User: The target is an N-acetyltransferase from Bacillota: MTYQLEENRILATDEHGTELGELNFTQNGDEWIITHVGVSVAARRKGLGGALVQKAVQYARDKHKKITPLCSFAVSEFANNPSYKSVLAE

The starting nanobody, numbered sequentially along its chain, is: EVQLVESGGGVVQPGGSLRLSCAASGFTSPPNPMYWYRQAAGIERELIASISRRGRALYVDSVKGRFTISRDNSENTMYLQMNSLRAEDTGLYYCAALFKDPNPDGTIALYWGQGTLVTVSS

In silico complex, binder last:
Amino acid sequence: MTYQLEENRILATDEHGTELGELNFTQNGDEWIITHVGVSVAARRKGLGGALVQKAVQYARDKHKKITPLCSFAVSEFANNPSYKSVLAE
Amino acid sequence: EVQLVESGGGVVQPGGSLRLSCAASGFTSPPNPMYWYRQAAGIERELIASISRRGRALYVDSVKGRFTISRDNSENTMYLQMNSLRAEDTGLYYCAALFKDPNPDGTIALYWGQGTLVTVSS
Repeated sequence: MTYQLEENRILATDEHGTELGELNFTQNGDEWIITHVGVSVAARRKGLGGALVQKAVQYARDKHKKITPLCSFAVSEFANNPSYKSVLAE
Repeated sequence: EVQLVESGGGVVQPGGSLRLSCAASGFTSPPNPMYWYRQAAGIERELIASISRRGRALYVDSVKGRFTISRDNSENTMYLQMNSLRAEDTGLYYCAALFKDPNPDGTIALYWGQGTLVTVSS
């Protein structure tokens, strides 16, 4: 499983280069706004969506960004992971 | 015990306006963020707007320009001003809030109201 941070997307691919899922976000200064988390039918859907949100949090910490979850899946992941509060936008 | 209670729903003609309120109680500090969701019959509940503790509002495209979210932390209340209402805006509107319990466990939870019904009928 490989994760790649793009300007407005985190892409997850398998060892063969097949796209398994993505997280889309927009940027507003130091804020990342998560708008979509999608996992393809070909992927192991269990856990990949959560891993994409976890990667978004990890990248945001490293780059000193804050996150606003603006899709239902991302909101649920923040509700279920107390450590993510450190990157919640005020 | 934390509670969220929506009010202000009703029946309105297309093009009309409604203002929803969400009264929050039992929170030891202002929740962040707070959200409005809506659910039309036969459809999954969808997030439509968010507002941060400091008042930064964000919207999904379908309501941008028509709906305005706001909050008053001194009254522990969030609002949704809905203008230019359309038939597709009909549904049950829910208030939701992310809140970290200050107790030693420190868990975050998403709290929900019971919803207020908005009907846009010609």

Advisor: Every binding outcome here is a prediction drawn from a computed structure, with neither one measured.

User: What does Arg53Lys, in the binder's CDR2, do?

Advisor: Arg53 forms a salt bridge with the target's Glu90 and lies near the like charge of target Lys85. With lysine, the modelled interaction gets stronger. Lys53 keeps the salt bridge and also rests against Glu90, so the slimmer side chain probably fits that residue more closely. This variant becomes the template, the design on which further replacements are made and judged.

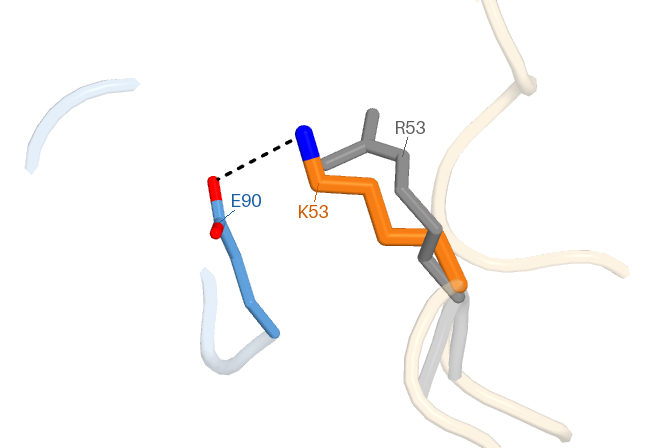
Arg53Lys beside target Glu90, with the old side chain in gray, the new one in orange and the target in blue. Dashes in these pictures mark polar contacts in a single prediction; the text counts only contacts that most of the models share.

User: How about Leu58Thr, also in CDR2?

Advisor: Leu58 lies against the target's Ile33, Thr68 and Leu70. Threonine makes the modelled interaction far weaker, and no reliable binding arrangement emerges. A short, polar side chain probably cannot cover this largely hydrophobic patch as leucine does. The template keeps Leu58.

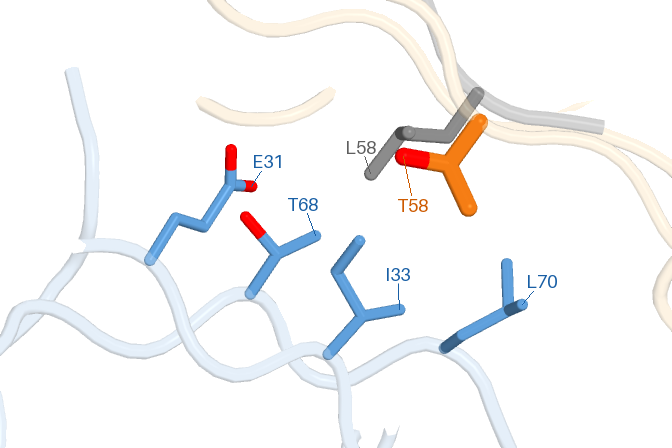
Leu58Thr with the target's Glu31, Ile33, Thr68 and Leu70.

User: What happens with Leu110Val in CDR3?

Advisor: Leu110 touches Val75, on a target helix. The modelled interaction weakens sharply with valine, and the binder can no longer be placed with confidence. Valine is still hydrophobic, but it is shorter and branches nearer the backbone, which suggests that this contact depends on reach and shape.

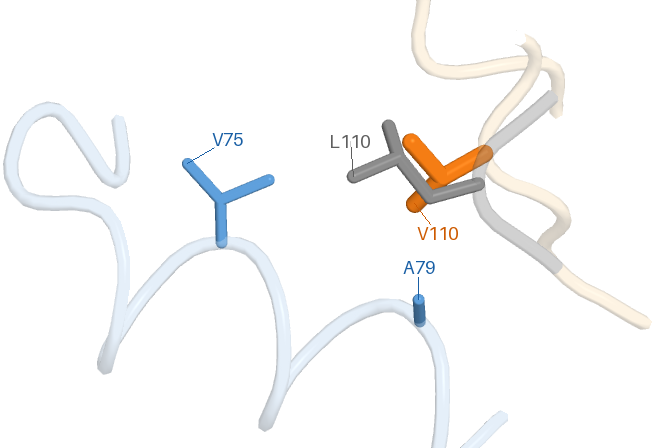
Leu110Val near the target's Val75 and Ala79.

User: And Tyr35Ile, in CDR1?

Advisor: Tyr35 hydrogen-bonds to the backbone of target Pro69 and leans on target Val75. This variant has a weaker modelled interaction than the template. The binder adopts a different pose, in which Ile35 meets target Leu70. Isoleucine has no hydroxyl for the hydrogen bond, and its new hydrophobic contact apparently does not make up for the tyrosine.

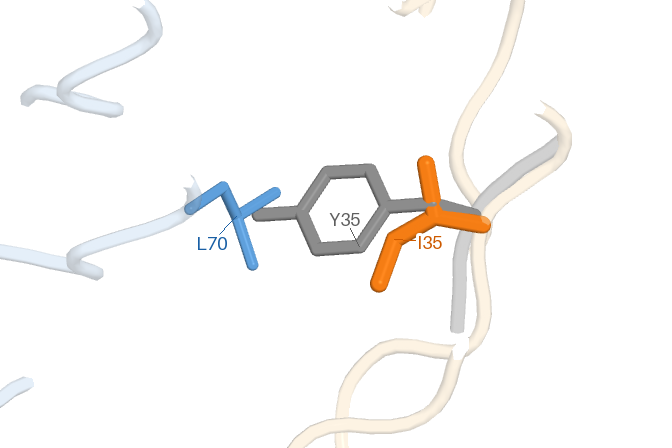
Tyr35Ile by target Leu70, with the old binder laid onto the new pose.

User: What comes of Ser52Tyr in CDR2?

Advisor: Ser52 sits against the target's Glu90 and hydrogen-bonds to its backbone. Tyrosine leaves the modelled interaction much weaker, with no dependable pose from which to read contacts. Both residues carry a hydroxyl, but tyrosine holds it at the end of a large ring that probably does not fit where serine does.

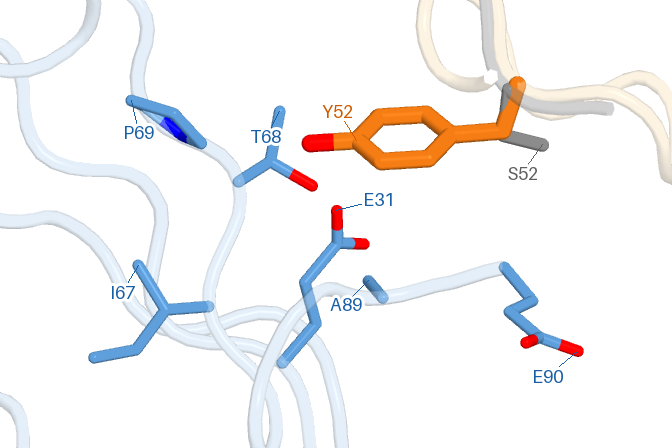
Ser52Tyr laid onto the earlier design's pose, among target residues including Thr68, Pro69, Ala89 and Glu90.

User: How does Ala109His in CDR3 compare?

Advisor: Ala109 only grazes the target's Ala79. The modelled interaction stays about the same with histidine, which makes equally marginal contact with Ala79. This position seems to lie at the fringe of the interface, where a larger side chain finds room but little to hold. The template retains alanine.

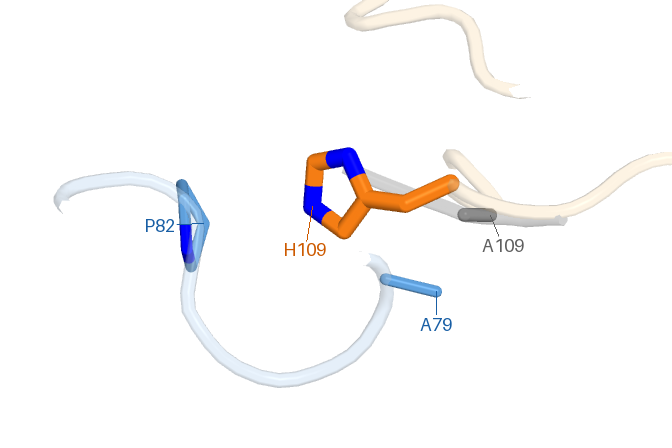
Ala109His alongside the target's Ala79 and Pro82.

User: What about Leu98Trp, in the same loop?

Advisor: In the template, Leu98 nestles against the target's Phe78, Ala79 and Leu88. The modelled interaction becomes far weaker with tryptophan, and the binder's placement is uncertain. Nonpolar chemistry should suit these neighbours, so the likely difficulty is the bulk of the rigid double ring.

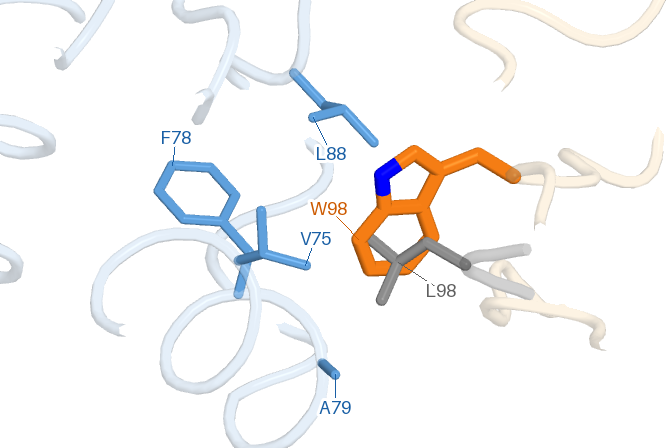
Leu98Trp with the target's Val75, Phe78, Ala79 and Leu88.

User: And Leu98Tyr?

Advisor: This replaces the same leucine, with its contacts to target Phe78, Ala79 and Leu88. Again the modelled interaction is much weaker, without a trustworthy pose. Tyrosine is smaller than tryptophan, but its flat ring and polar tip may still be a poor match for a space that suits a branched aliphatic chain.

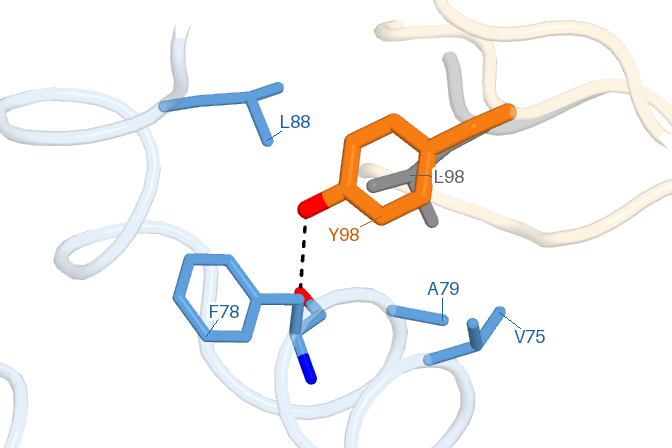
Leu98Tyr amid target Val75, Phe78, Ala79 and Leu88.

User: What does Leu98Lys give?

Advisor: The starting point is again leucine against the target's Phe78, Ala79 and Leu88. Lysine greatly weakens the modelled interaction and yields no convincing complex. It is flexible, but it would bring a charge into a hydrophobic patch. Taken with the aromatic replacements, this suggests that the site needs both moderate size and nonpolar character, and Leu98 stays.

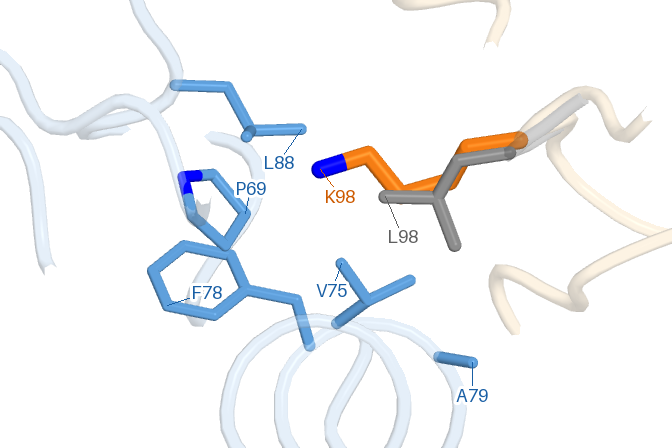
Leu98Lys laid onto the earlier design's pose, near target Pro69, Val75, Phe78, Ala79 and Leu88.

User: How does Leu110Tyr fare?

Advisor: Leu110 supplies the CDR3 contact with target Val75. A far weaker modelled interaction follows from tyrosine, and the pose is too uncertain to assign new contacts. Since the smaller valine also fares poorly, the position appears to need something close to leucine's dimensions.

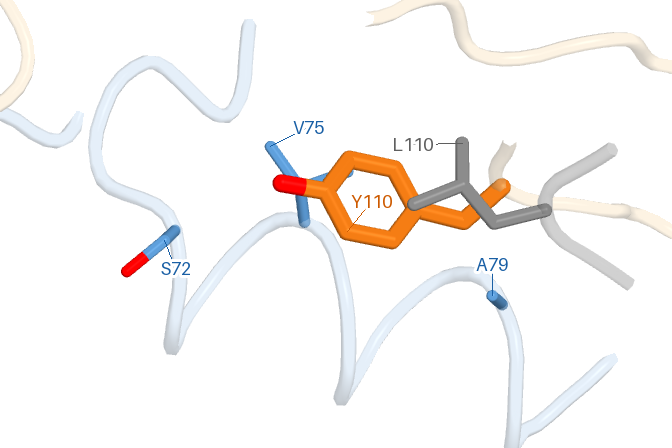
Leu110Tyr next to the target's Ser72, Val75 and Ala79.

User: And Leu110Asp?

Advisor: Here the leucine that meets target Val75 gives way to aspartate. The modelled interaction gets much weaker, and the binder finds no well-defined position. Aspartate is short and charged, so it probably loses the hydrophobic contact and is costly to shield from water. Leu110 remains in the template.

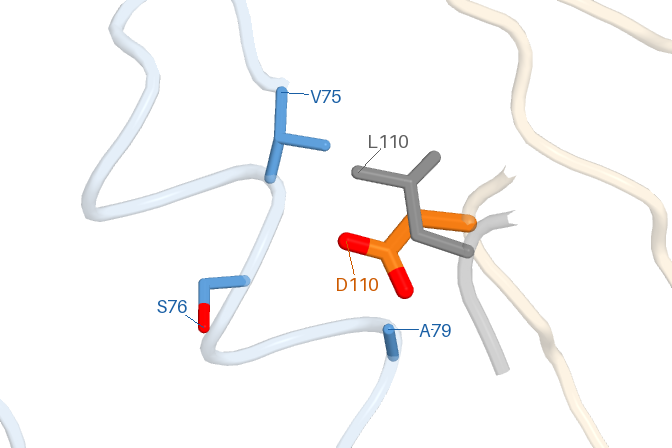
Leu110Asp with the target's Val75, Ser76 and Ala79.

User: What is the effect of Ile108Phe in CDR3?

Advisor: In the template, Ile108 touches the target's Ala79 and Pro82. Phenylalanine strengthens the modelled interaction. Its ring keeps the contact with Pro82 and reaches target Phe78, Lys85 and Leu88. The broader side chain probably covers more nonpolar surface in this mostly helical region, perhaps including the hydrocarbon part of Lys85. This variant, carrying Lys53 and Phe108, is now the template.

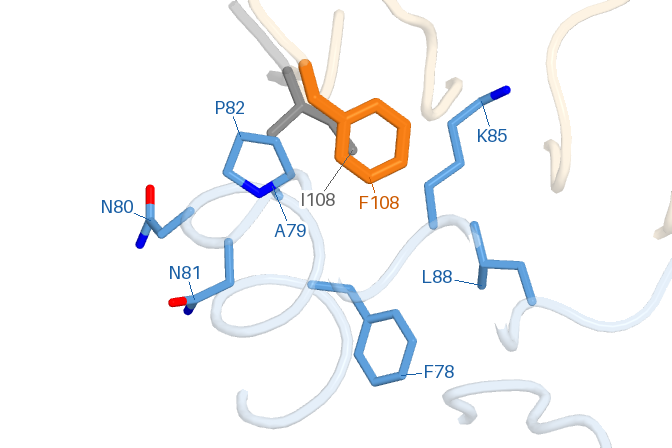
Ile108Phe among target residues including Phe78, Ala79, Pro82, Lys85 and Leu88.

User: What does Ser52Asn do in CDR2?

Advisor: Ser52 still contacts target Glu90 and hydrogen-bonds to its backbone. With asparagine, the modelled interaction is far weaker. Yet Asn52 makes the same kinds of contact with Glu90, hydrogen bond included, so the contacts do not explain the loss. The larger amide may be awkward to accommodate in a tight space.

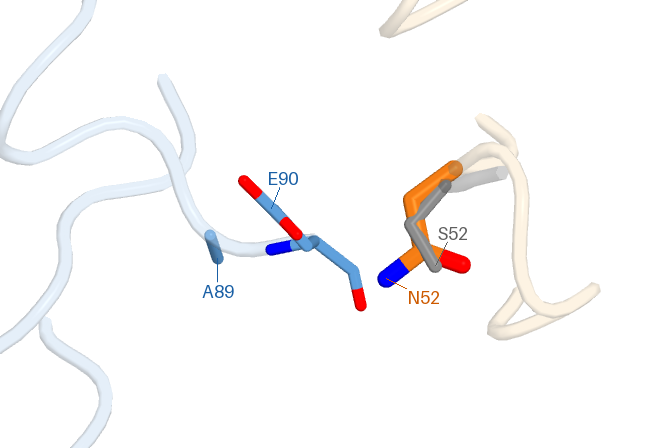
Ser52Asn beside the target's Ala89 and Glu90.

User: How about Arg56Leu, further along CDR2?

Advisor: Arg56 forms a salt bridge with the target's Glu31. The strength of the modelled interaction is essentially unchanged by leucine, although the pose shifts. Leu56 settles against target Ile33 and Leu70. The binder's Asn32 gains a hydrogen bond to target Thr68, and the binder's Pro33 moves from target Leu88 to Thr68 and Pro69. Meanwhile, binder Leu47 loses its contact with target Leu70, and binder Ser52 loses its hydrogen bond to the backbone of target Glu90. The gains and losses seem to cancel, and the template keeps Arg56.

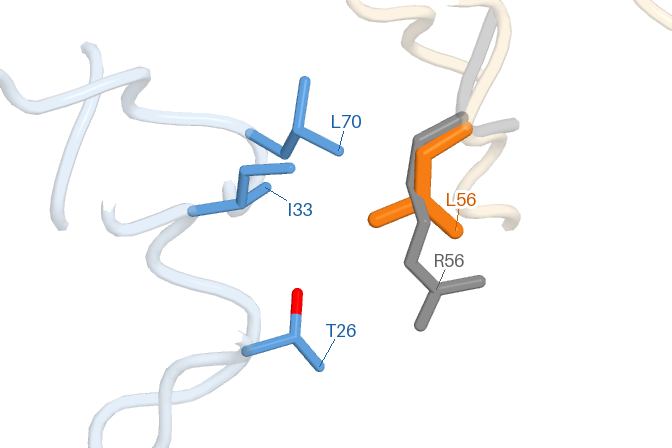
Arg56Leu with target Thr26, Ile33 and Leu70, the old binder laid onto the new pose.

User: What happens with Ser52Met?

Advisor: The template's serine lies against target Glu90, hydrogen-bonded to its backbone. Methionine weakens the modelled interaction by a wide margin. Met52 touches the target's Thr68, Ala89 and Glu90 but lacks the hydrogen bond. Elsewhere, binder Arg54 gains a backbone-to-backbone hydrogen bond with target Glu90, binder Arg56 meets target Asn28, and binder Leu47 parts from target Cys71. Extra contacts evidently need not mean a better fit. Tyrosine, asparagine and methionine are all larger than serine, so size is the likeliest shared problem.

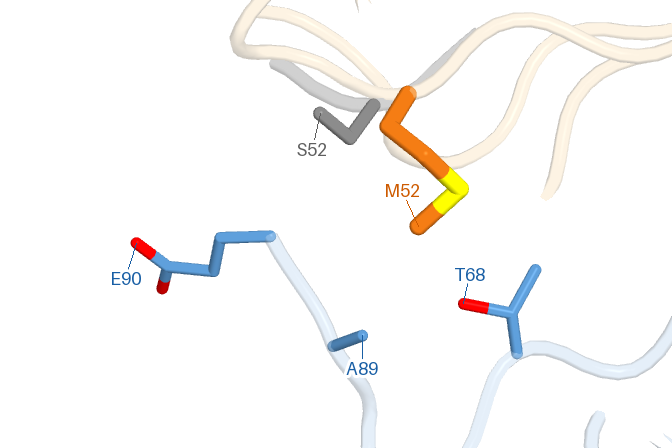
Ser52Met near the target's Thr68, Ala89 and Glu90.

User: And Phe99Thr in CDR3?

Advisor: Phe99 has no consistent contact with the target. The modelled interaction gets stronger with threonine. Thr99 makes no lasting contact either, and binder Phe108 loses its contact with target Phe78, so the contacts leave the gain unexplained. An indirect effect on the shape of CDR3 is possible. Thr99 joins Lys53 and Phe108 in the template.

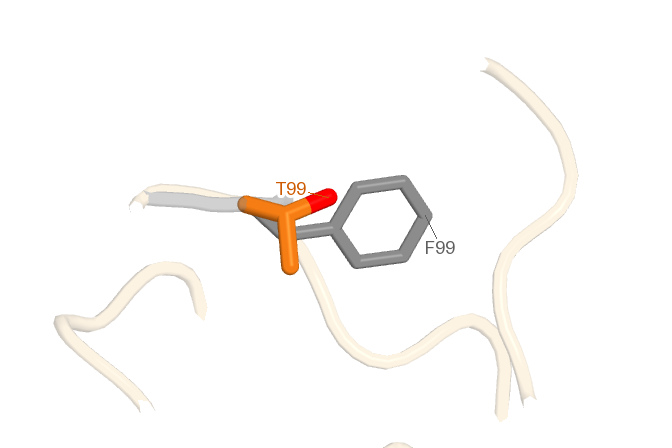
Phe99Thr, with no target residue close enough to be drawn.

User: What does Tyr35Gly do in CDR1?

Advisor: Tyr35 rests on target Val75 and hydrogen-bonds to the backbone of target Pro69. With glycine, the modelled interaction is much weaker and no credible pose remains. Removing the side chain removes the means of making either contact. As isoleucine also falls short here, the combination of ring and hydroxyl probably matters.

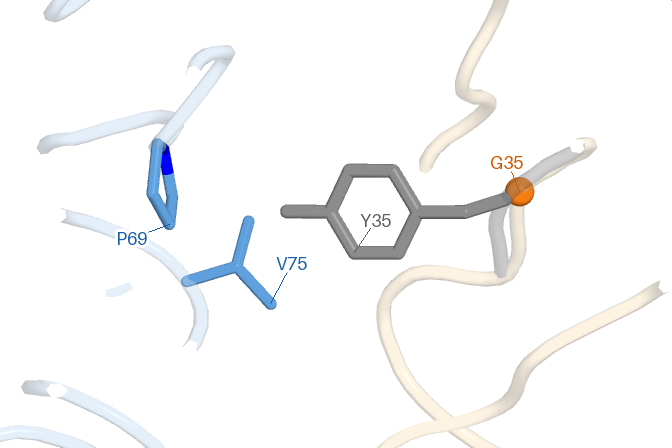
Tyr35Gly laid onto the earlier design's pose, with target Pro69 and Val75.

User: How does Lys53Arg, which restores the starting residue, compare?

Advisor: Lys53 in CDR2 both lies against target Glu90 and forms a salt bridge with it. Returning to arginine makes the modelled interaction weaker. Arg53 retains the salt bridge but loses the close packing. This agrees with the earlier comparison and suggests that fit against Glu90 separates the two positively charged residues. Lysine stays.

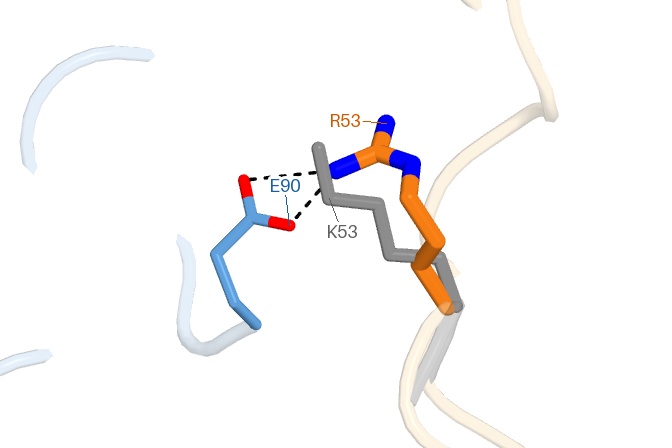
Lys53Arg next to the target's Glu90.

User: Which design ranks best overall?

Advisor: It is the variant combining Arg53Lys, Phe99Thr and Ile108Phe. Its modelled interaction is far stronger than that of the starting design, and its interface is predicted with confidence.

Its sequence is: EVQLVESGGGVVQPGGSLRLSCAASGFTSPPNPMYWYRQAAGIERELIASISKRGRALYVDSVKGRFTISRDNSENTMYLQMNSLRAEDTGLYYCAALTKDPNPDGTFALYWGQGTLVTVSS

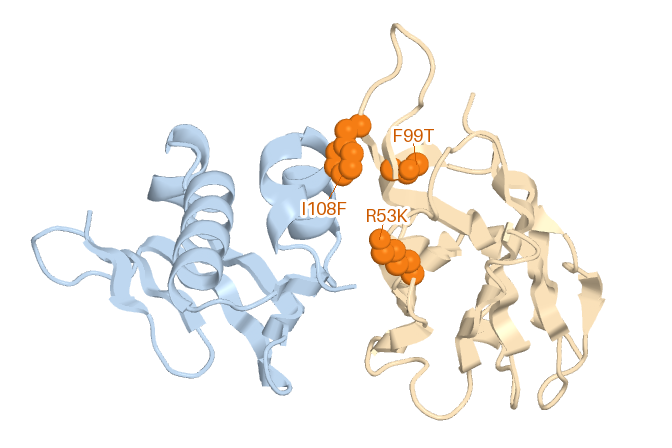
The whole final complex, with the target in pale blue, the binder in pale orange and the side chains that differ from the start as orange spheres.

User: What does this target want from a binder?

Advisor: The predictions favor well-fitted hydrophobic side chains along the target's helical surface. In CDR3, Leu98 meets target Ala79 and Leu88, Leu110 meets target Val75, and Phe108 covers target Ala79, Pro82 and Lys85. On the neighbouring strands and loop, binder Leu58 covers target Ile33, Thr68 and Leu70, while framework Leu47 touches target Leu70 and Cys71.

They also favor hydrogen bonds to the target's backbone: from binder Tyr35 to Pro69, from the small binder Ser52 to Glu90 and, though no variant tests it, from binder Asn32 to Ala89. At binder position 53, lysine is preferred to arginine as the partner for target Glu90. Threonine is preferred to phenylalanine at 99 despite having no steady contact, while leucine at 56 and histidine at 109 are tolerated without benefit.

The replacements to avoid, by these predictions, are larger residues at binder position 52, loss of the tyrosine at 35, a short polar residue at 58, aromatic or charged residues at 98 and 110, and even the modest shortening of Leu110 to valine.